Editing a minibinder against an ArsR family regulator

The target is an ArsR family transcriptional regulator from Actinomycetes, or possibly one domain of it: MYRHAGLLTEAGVLEVADERRVHGAVERHYRLRRERAVIDDEGAAGMSLADHRRGFAAALAALHAGFTAYLARPGAEPATDPAGYRQGTVWLNQAEIADLAAVLHRVFAAGTEHRGTAGRRPYLLSPIFFPVEDPVD

The starting design is an 80-residue minibinder: RPLEVLEEGDNYSVFRVEDEDGEDIYLHAFFLDPDDTDEEIYARMADAAADADELLAVRTKEGGVRLFVPLPVSRRYRRR

The site on the target includes an alanine-rich helix from Ala57 to Ala62, a strand around Tyr30 and Leu32, and nonpolar residues such as Leu8 and Val13, along with several arginines. All structures and binding effects here are computed predictions, and none was measured in a lab. Edits always refer to the binder, and each variant is made from the running best, initially the starting design, which has no reliable placement on the target.

Carrying N11D, A29P, R59S and F68Y, the binder is predicted to attach less firmly. Neither design docks convincingly, so contacts cannot explain this, though proline may disrupt the binder's third strand.

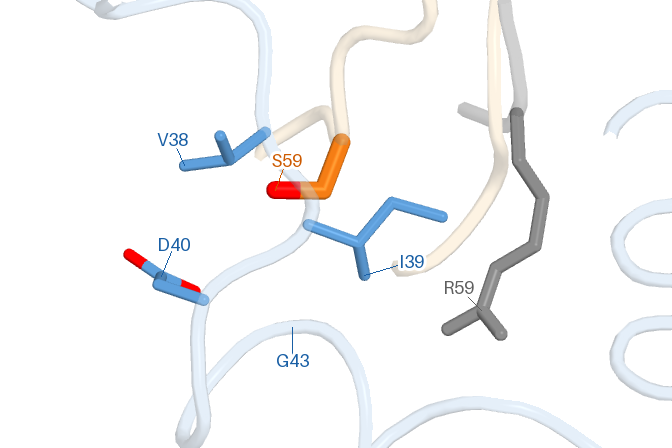
R59S, with the old side chain in gray overlaid on the new in orange, near target Val38, Ile39 and Asp40 in blue. Throughout, dashed lines are the polar contacts of just the one model drawn; a bond that most other predictions lack is treated as absent in the text.

After P2T and L67I, the binder likely binds as before. It still finds no definite position, and the start remains the running best.

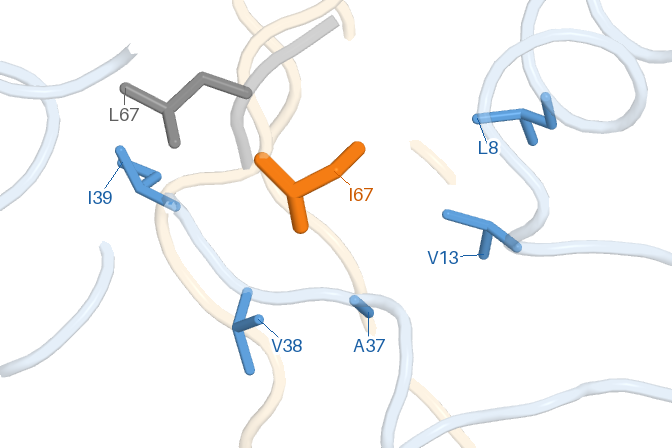
L67I, overlaid in the new pose, near target Leu8, Val13 and Ile39.

D19S, L67F, F68S and P72D together are expected to make the binder neither tighter nor looser. Again there is no dependable interface to interpret.

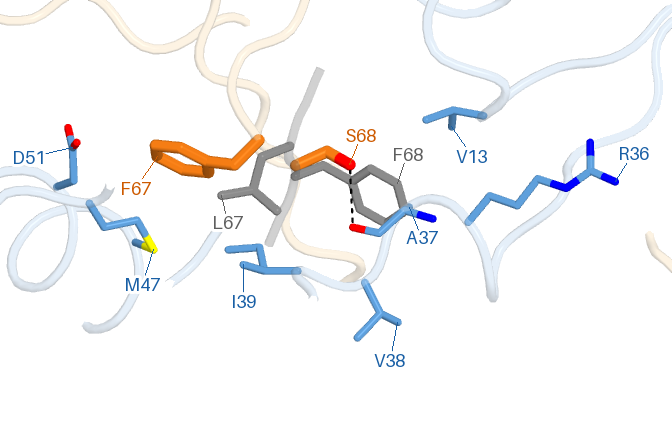
F68S and L67F near target Val13, Ile39 and Met47.

The set V17I, E18W, R66L and V73A doesn't move predicted binding. Trading two charged strand residues for hydrophobic ones leaves the placement unresolved.

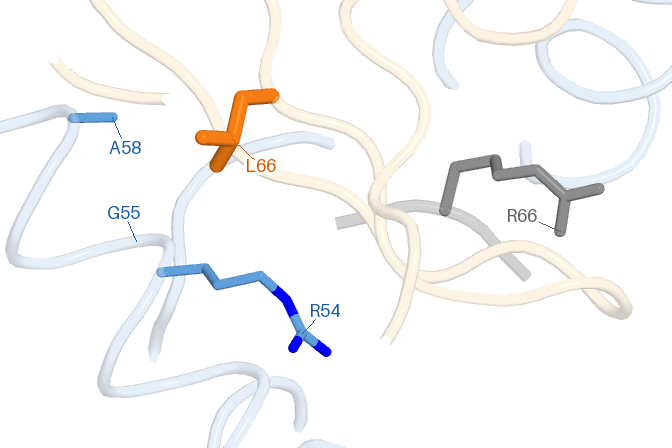
R66L, overlaid in the new pose, near target Arg54 and Ala58.

For D38M and V69A, the computed call is neutral. A pose does emerge, with binder Met38 against target Ala57 and binder Ala69 making no lasting contact, but the edits are not kept.

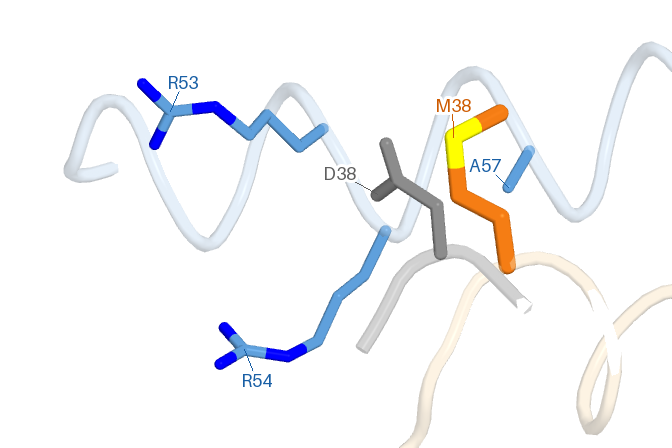
D38M near target Arg53, Arg54 and Ala57.

Per the model, E4W and K61R probably enhance recognition of the target, and this variant becomes the running best. The binder now has a defined pose, in which its loop residue Trp4 lies against target Arg28 and Tyr30, while its Arg61 only grazes target Gly46. A broad indole ring suits arginine and aromatic neighbours, so tryptophan is a plausible contributor, though neither edit is tested alone.

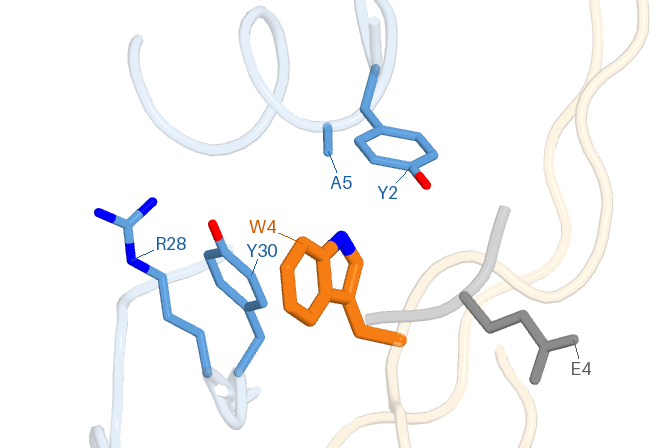
E4W near target Tyr2, Arg28 and Tyr30.

Carrying L3Q, L32F, P34G and M45F, the binder is predicted to attach with equal firmness. Its Phe32 reaches target Ala58 as well as Arg54, and its helix position 45 trades target Ala61 for Ala62. The pose shifts, and the binder loses a hydrogen bond to target His4 and a salt bridge to target Arg115, so gains and losses may cancel.

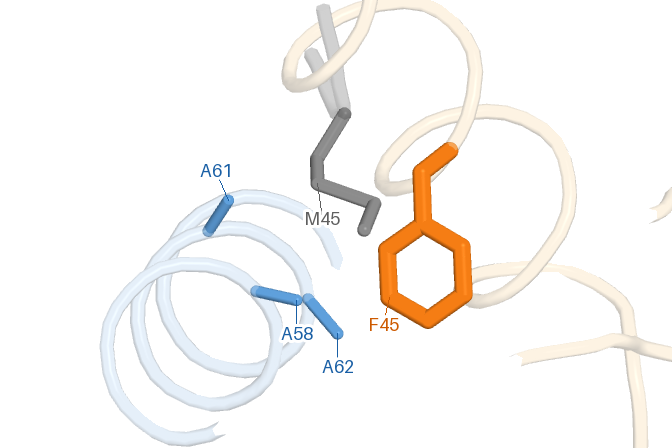
M45F near target Ala58, Ala61 and Ala62.

After P2K, Y12F, L56Y and A57G, the binder is expected to bind more loosely. It can no longer be placed reliably. Its Leu56 had rested on target Leu8, where tyrosine may be too bulky, and the adjacent glycine could loosen the binder's fourth strand.

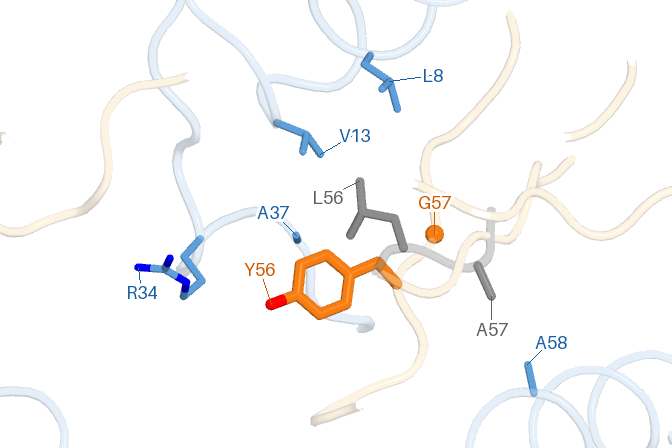
L56Y and A57G, overlaid on the earlier pose, near target Leu8, Val13 and Ala58.

Y42F and P70D likely leave the modelled binder neither tighter nor looser. Its Phe42 gives up tyrosine's hydrogen bond to target His64 but covers target Leu60, Ala61 and His64. Binder position 70 moves from target Ala59 to Ala37. The running best is unchanged.

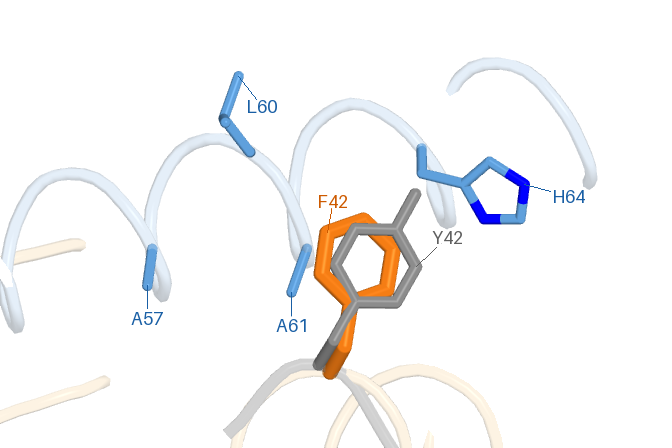
Y42F near target Leu60, Ala61 and His64.

The set L3S, D33E, A50E and R59L improves predicted binding and is carried forward. Binder Ser3 gains a hydrogen bond to target Glu27, binder Glu33 gains a backbone hydrogen bond to target Arg54, and binder Glu50 stays off the interface. At binder position 59, leucine gives up a salt bridge with target Asp51 but lies against both Asp51 and Arg54. Removing a positive charge beside that arginine may help, though the edits cannot be separated.

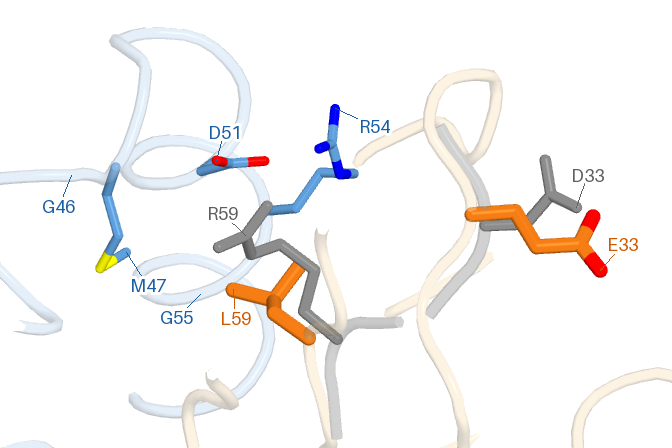
R59L and D33E near target Met47, Asp51 and Arg54.

For P2A, G9D, E18R and Y42W, the computed call is unfavorable. Binder Ala2 loses proline's contact with target Tyr2. Binder Arg18 keeps its backbone pairing with target Tyr30 and Leu32 but leaves target Arg31, perhaps through charge repulsion. Binder Trp42 adds contact with target His64 without rescuing the variant.

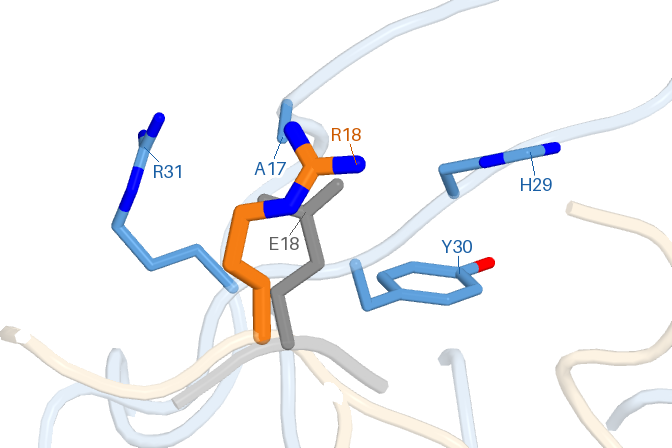
E18R near target His29, Tyr30 and Arg31.

Per the model, D19W, L32A, L56M and V58M probably impair recognition. The binder's Trp19, Met56 and Met58 all touch more of the target than their predecessors, so the contacts explain this poorly. One possible cost is the lost salt bridge between binder Asp21 and target Arg115.

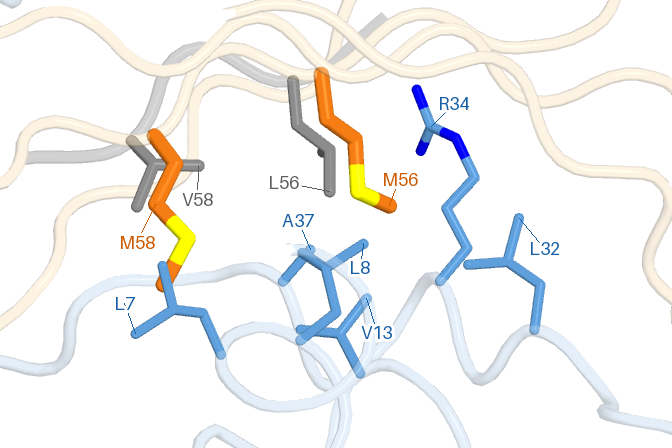
L56M and V58M near target Leu8, Val13 and Leu32.

Carrying V17A, Y42F, G63D and P70D, the binder is predicted to attach more firmly, and all four edits are kept. Where proline only brushed target Ala37, binder Asp70 now pairs with it backbone to backbone and rests against target Arg34. Unlike proline, aspartate has a backbone NH to donate, and its charge suits arginine. Binder positions 17 and 42 keep their partners, and its Asp63 skims target Gly46. Since Y42F with P70D was neutral earlier, the gain seems to depend on the accompanying edits or the updated background.

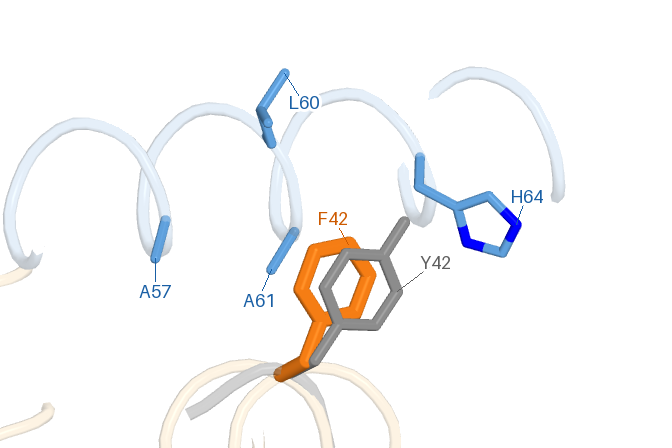
Y42F near target Ala57, Leu60 and Ala61.

After D21R, D38E, L56F and F68L, the binder is expected to bind far more loosely. Its positions 21 and 38 lose salt bridges to target Arg115 and Arg53, respectively. Binder Phe68 had covered target Leu8, Ala11, Val13 and Ala37 and paired with the backbone of Val38, whereas leucine meets only target Met47. Binder Phe56 also leaves target Leu8. Disturbing a hydrophobic cluster and charge pairs together may explain the size of the drop.

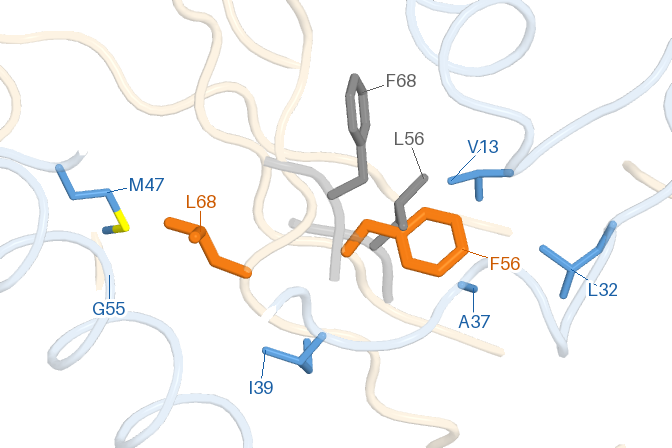
F68L and L56F, overlaid in the new pose, near target Val13, Leu32 and Met47.

N11L, Y12F, E18T and R76N are predicted to make the binder neither tighter nor looser, and are not kept. Its Phe12 retains the backbone hydrogen bond to target His4. Its Thr18 loses a salt bridge to target Arg31 but still pairs with target Tyr30 and Leu32, which suggests that the backbone matters more here than the bridge.

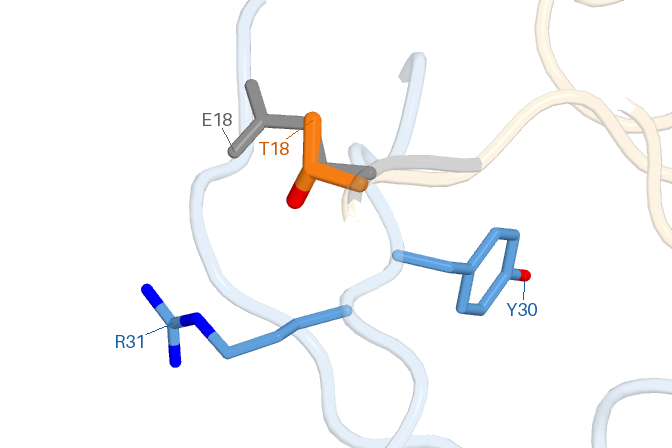
E18T near target Tyr30 and Arg31.

The set D21E, F31L and L67F impairs predicted binding. Binder Glu21 still touches target Arg115 but no longer forms the salt bridge, despite keeping its charge. Binder Phe67 leaves target Ile39 and Gly43 for Asp51 while holding Met47, perhaps because the ring fits poorly in leucine's space. Binder position 31 stays on target His4.

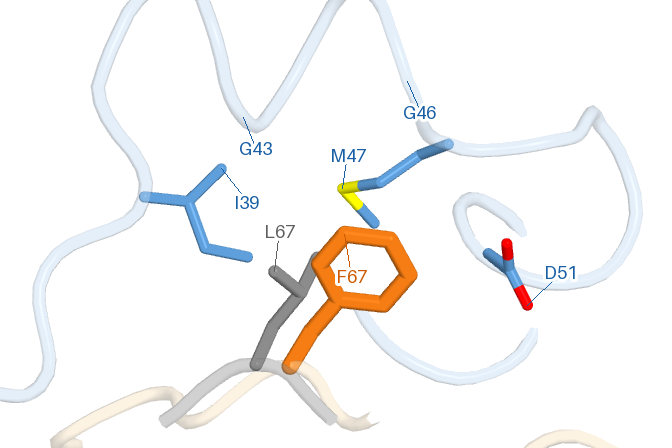
L67F near target Ile39, Gly43, Met47 and Asp51.

For E54D and L56R, the computed call is strongly unfavorable. The binder's shorter Asp54 keeps the salt bridge to target Arg34 but loses target Leu32. Its Arg56 abandons target Leu8 and Val13 and brings a positive charge close to Arg34, probably exchanging hydrophobic packing for repulsion. Binder Phe68 also loses its backbone pairing with target Val38.

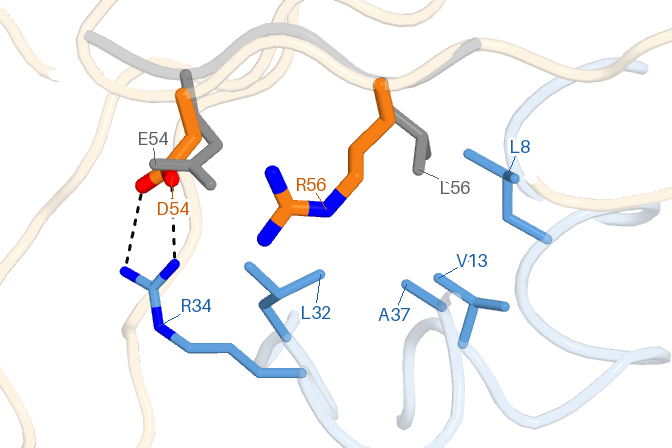
L56R and E54D near target Leu8, Val13, Leu32 and Arg34.

Per the model, D24E, L55I and A57L probably enhance recognition, and they are kept. Binder Leu57 reaches target Ala58, which alanine did not, while binder position 55 lets go of target Ala62 and position 24 stays clear of the interface. The binder's Phe31 and Phe68 both gain contact with target Leu7. Leucine may fill space over the target's small alanine, though no variant isolates it.

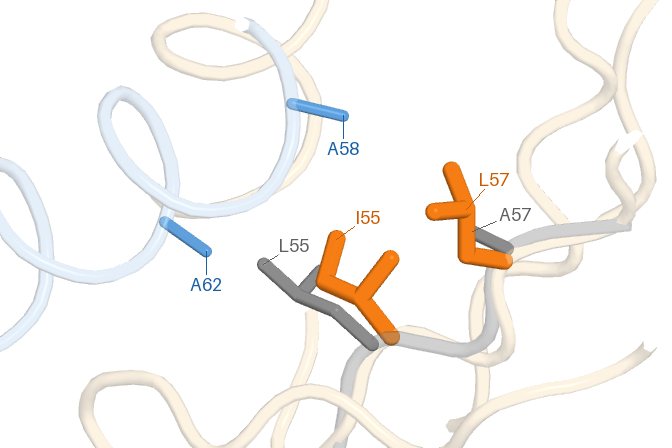
A57L and L55I near target Ala58 and Ala62.

That variant is the overall best, with a confidently modelled interface and far better predicted binding than the start. It carries L3S, E4W, V17A, D24E, D33E, Y42F, A50E, L55I, A57L, R59L, K61R, G63D and P70D: RPSWVLEEGDNYSVFRAEDEDGEEIYLHAFFLEPDDTDEEIFARMADAAEDADEILLVLTREDGVRLFVDLPVSRRYRRR

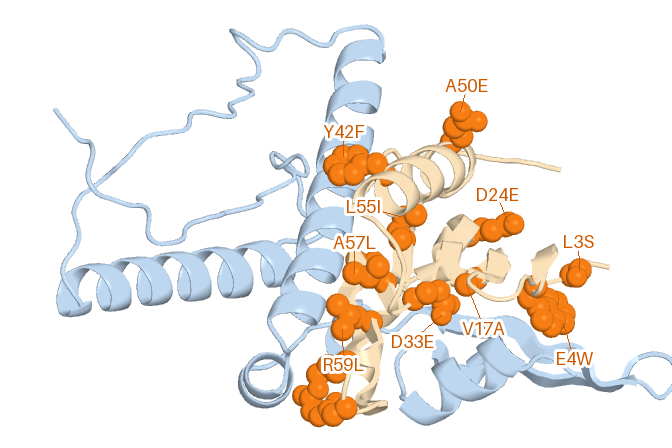
The final complex, with the target pale blue, the binder pale orange and side chains that differ from the start as orange spheres.

Against this target, the predictions favor a hydrophobic centre. Binder Phe15, Leu56 and Phe68 gather around target Leu8, and binder Leu59 and Leu67 meet target Met47. The binder's Ile41, Phe42, Met45 and Leu57 supply the bulk to cover the alanine-rich helix, while a large aromatic at its position 4 lies over target Arg28 to Tyr30.

They also favor backbone pairing from binder positions 18, 68 and 70, which argues against proline at 70. Acidic side chains suit the target's arginines, with binder Asp38 facing Arg53 and binder Glu20 and Glu54 facing Arg34.

The cautions are inferences, since edits always come in groups. Every variant that replaces binder Leu56, whether with tyrosine, methionine, phenylalanine or arginine, is predicted to bind worse, as are both that replace its Asp21. Once the pose is established, the predictions also favor keeping binder position 68 aromatic and avoiding a ring at position 67.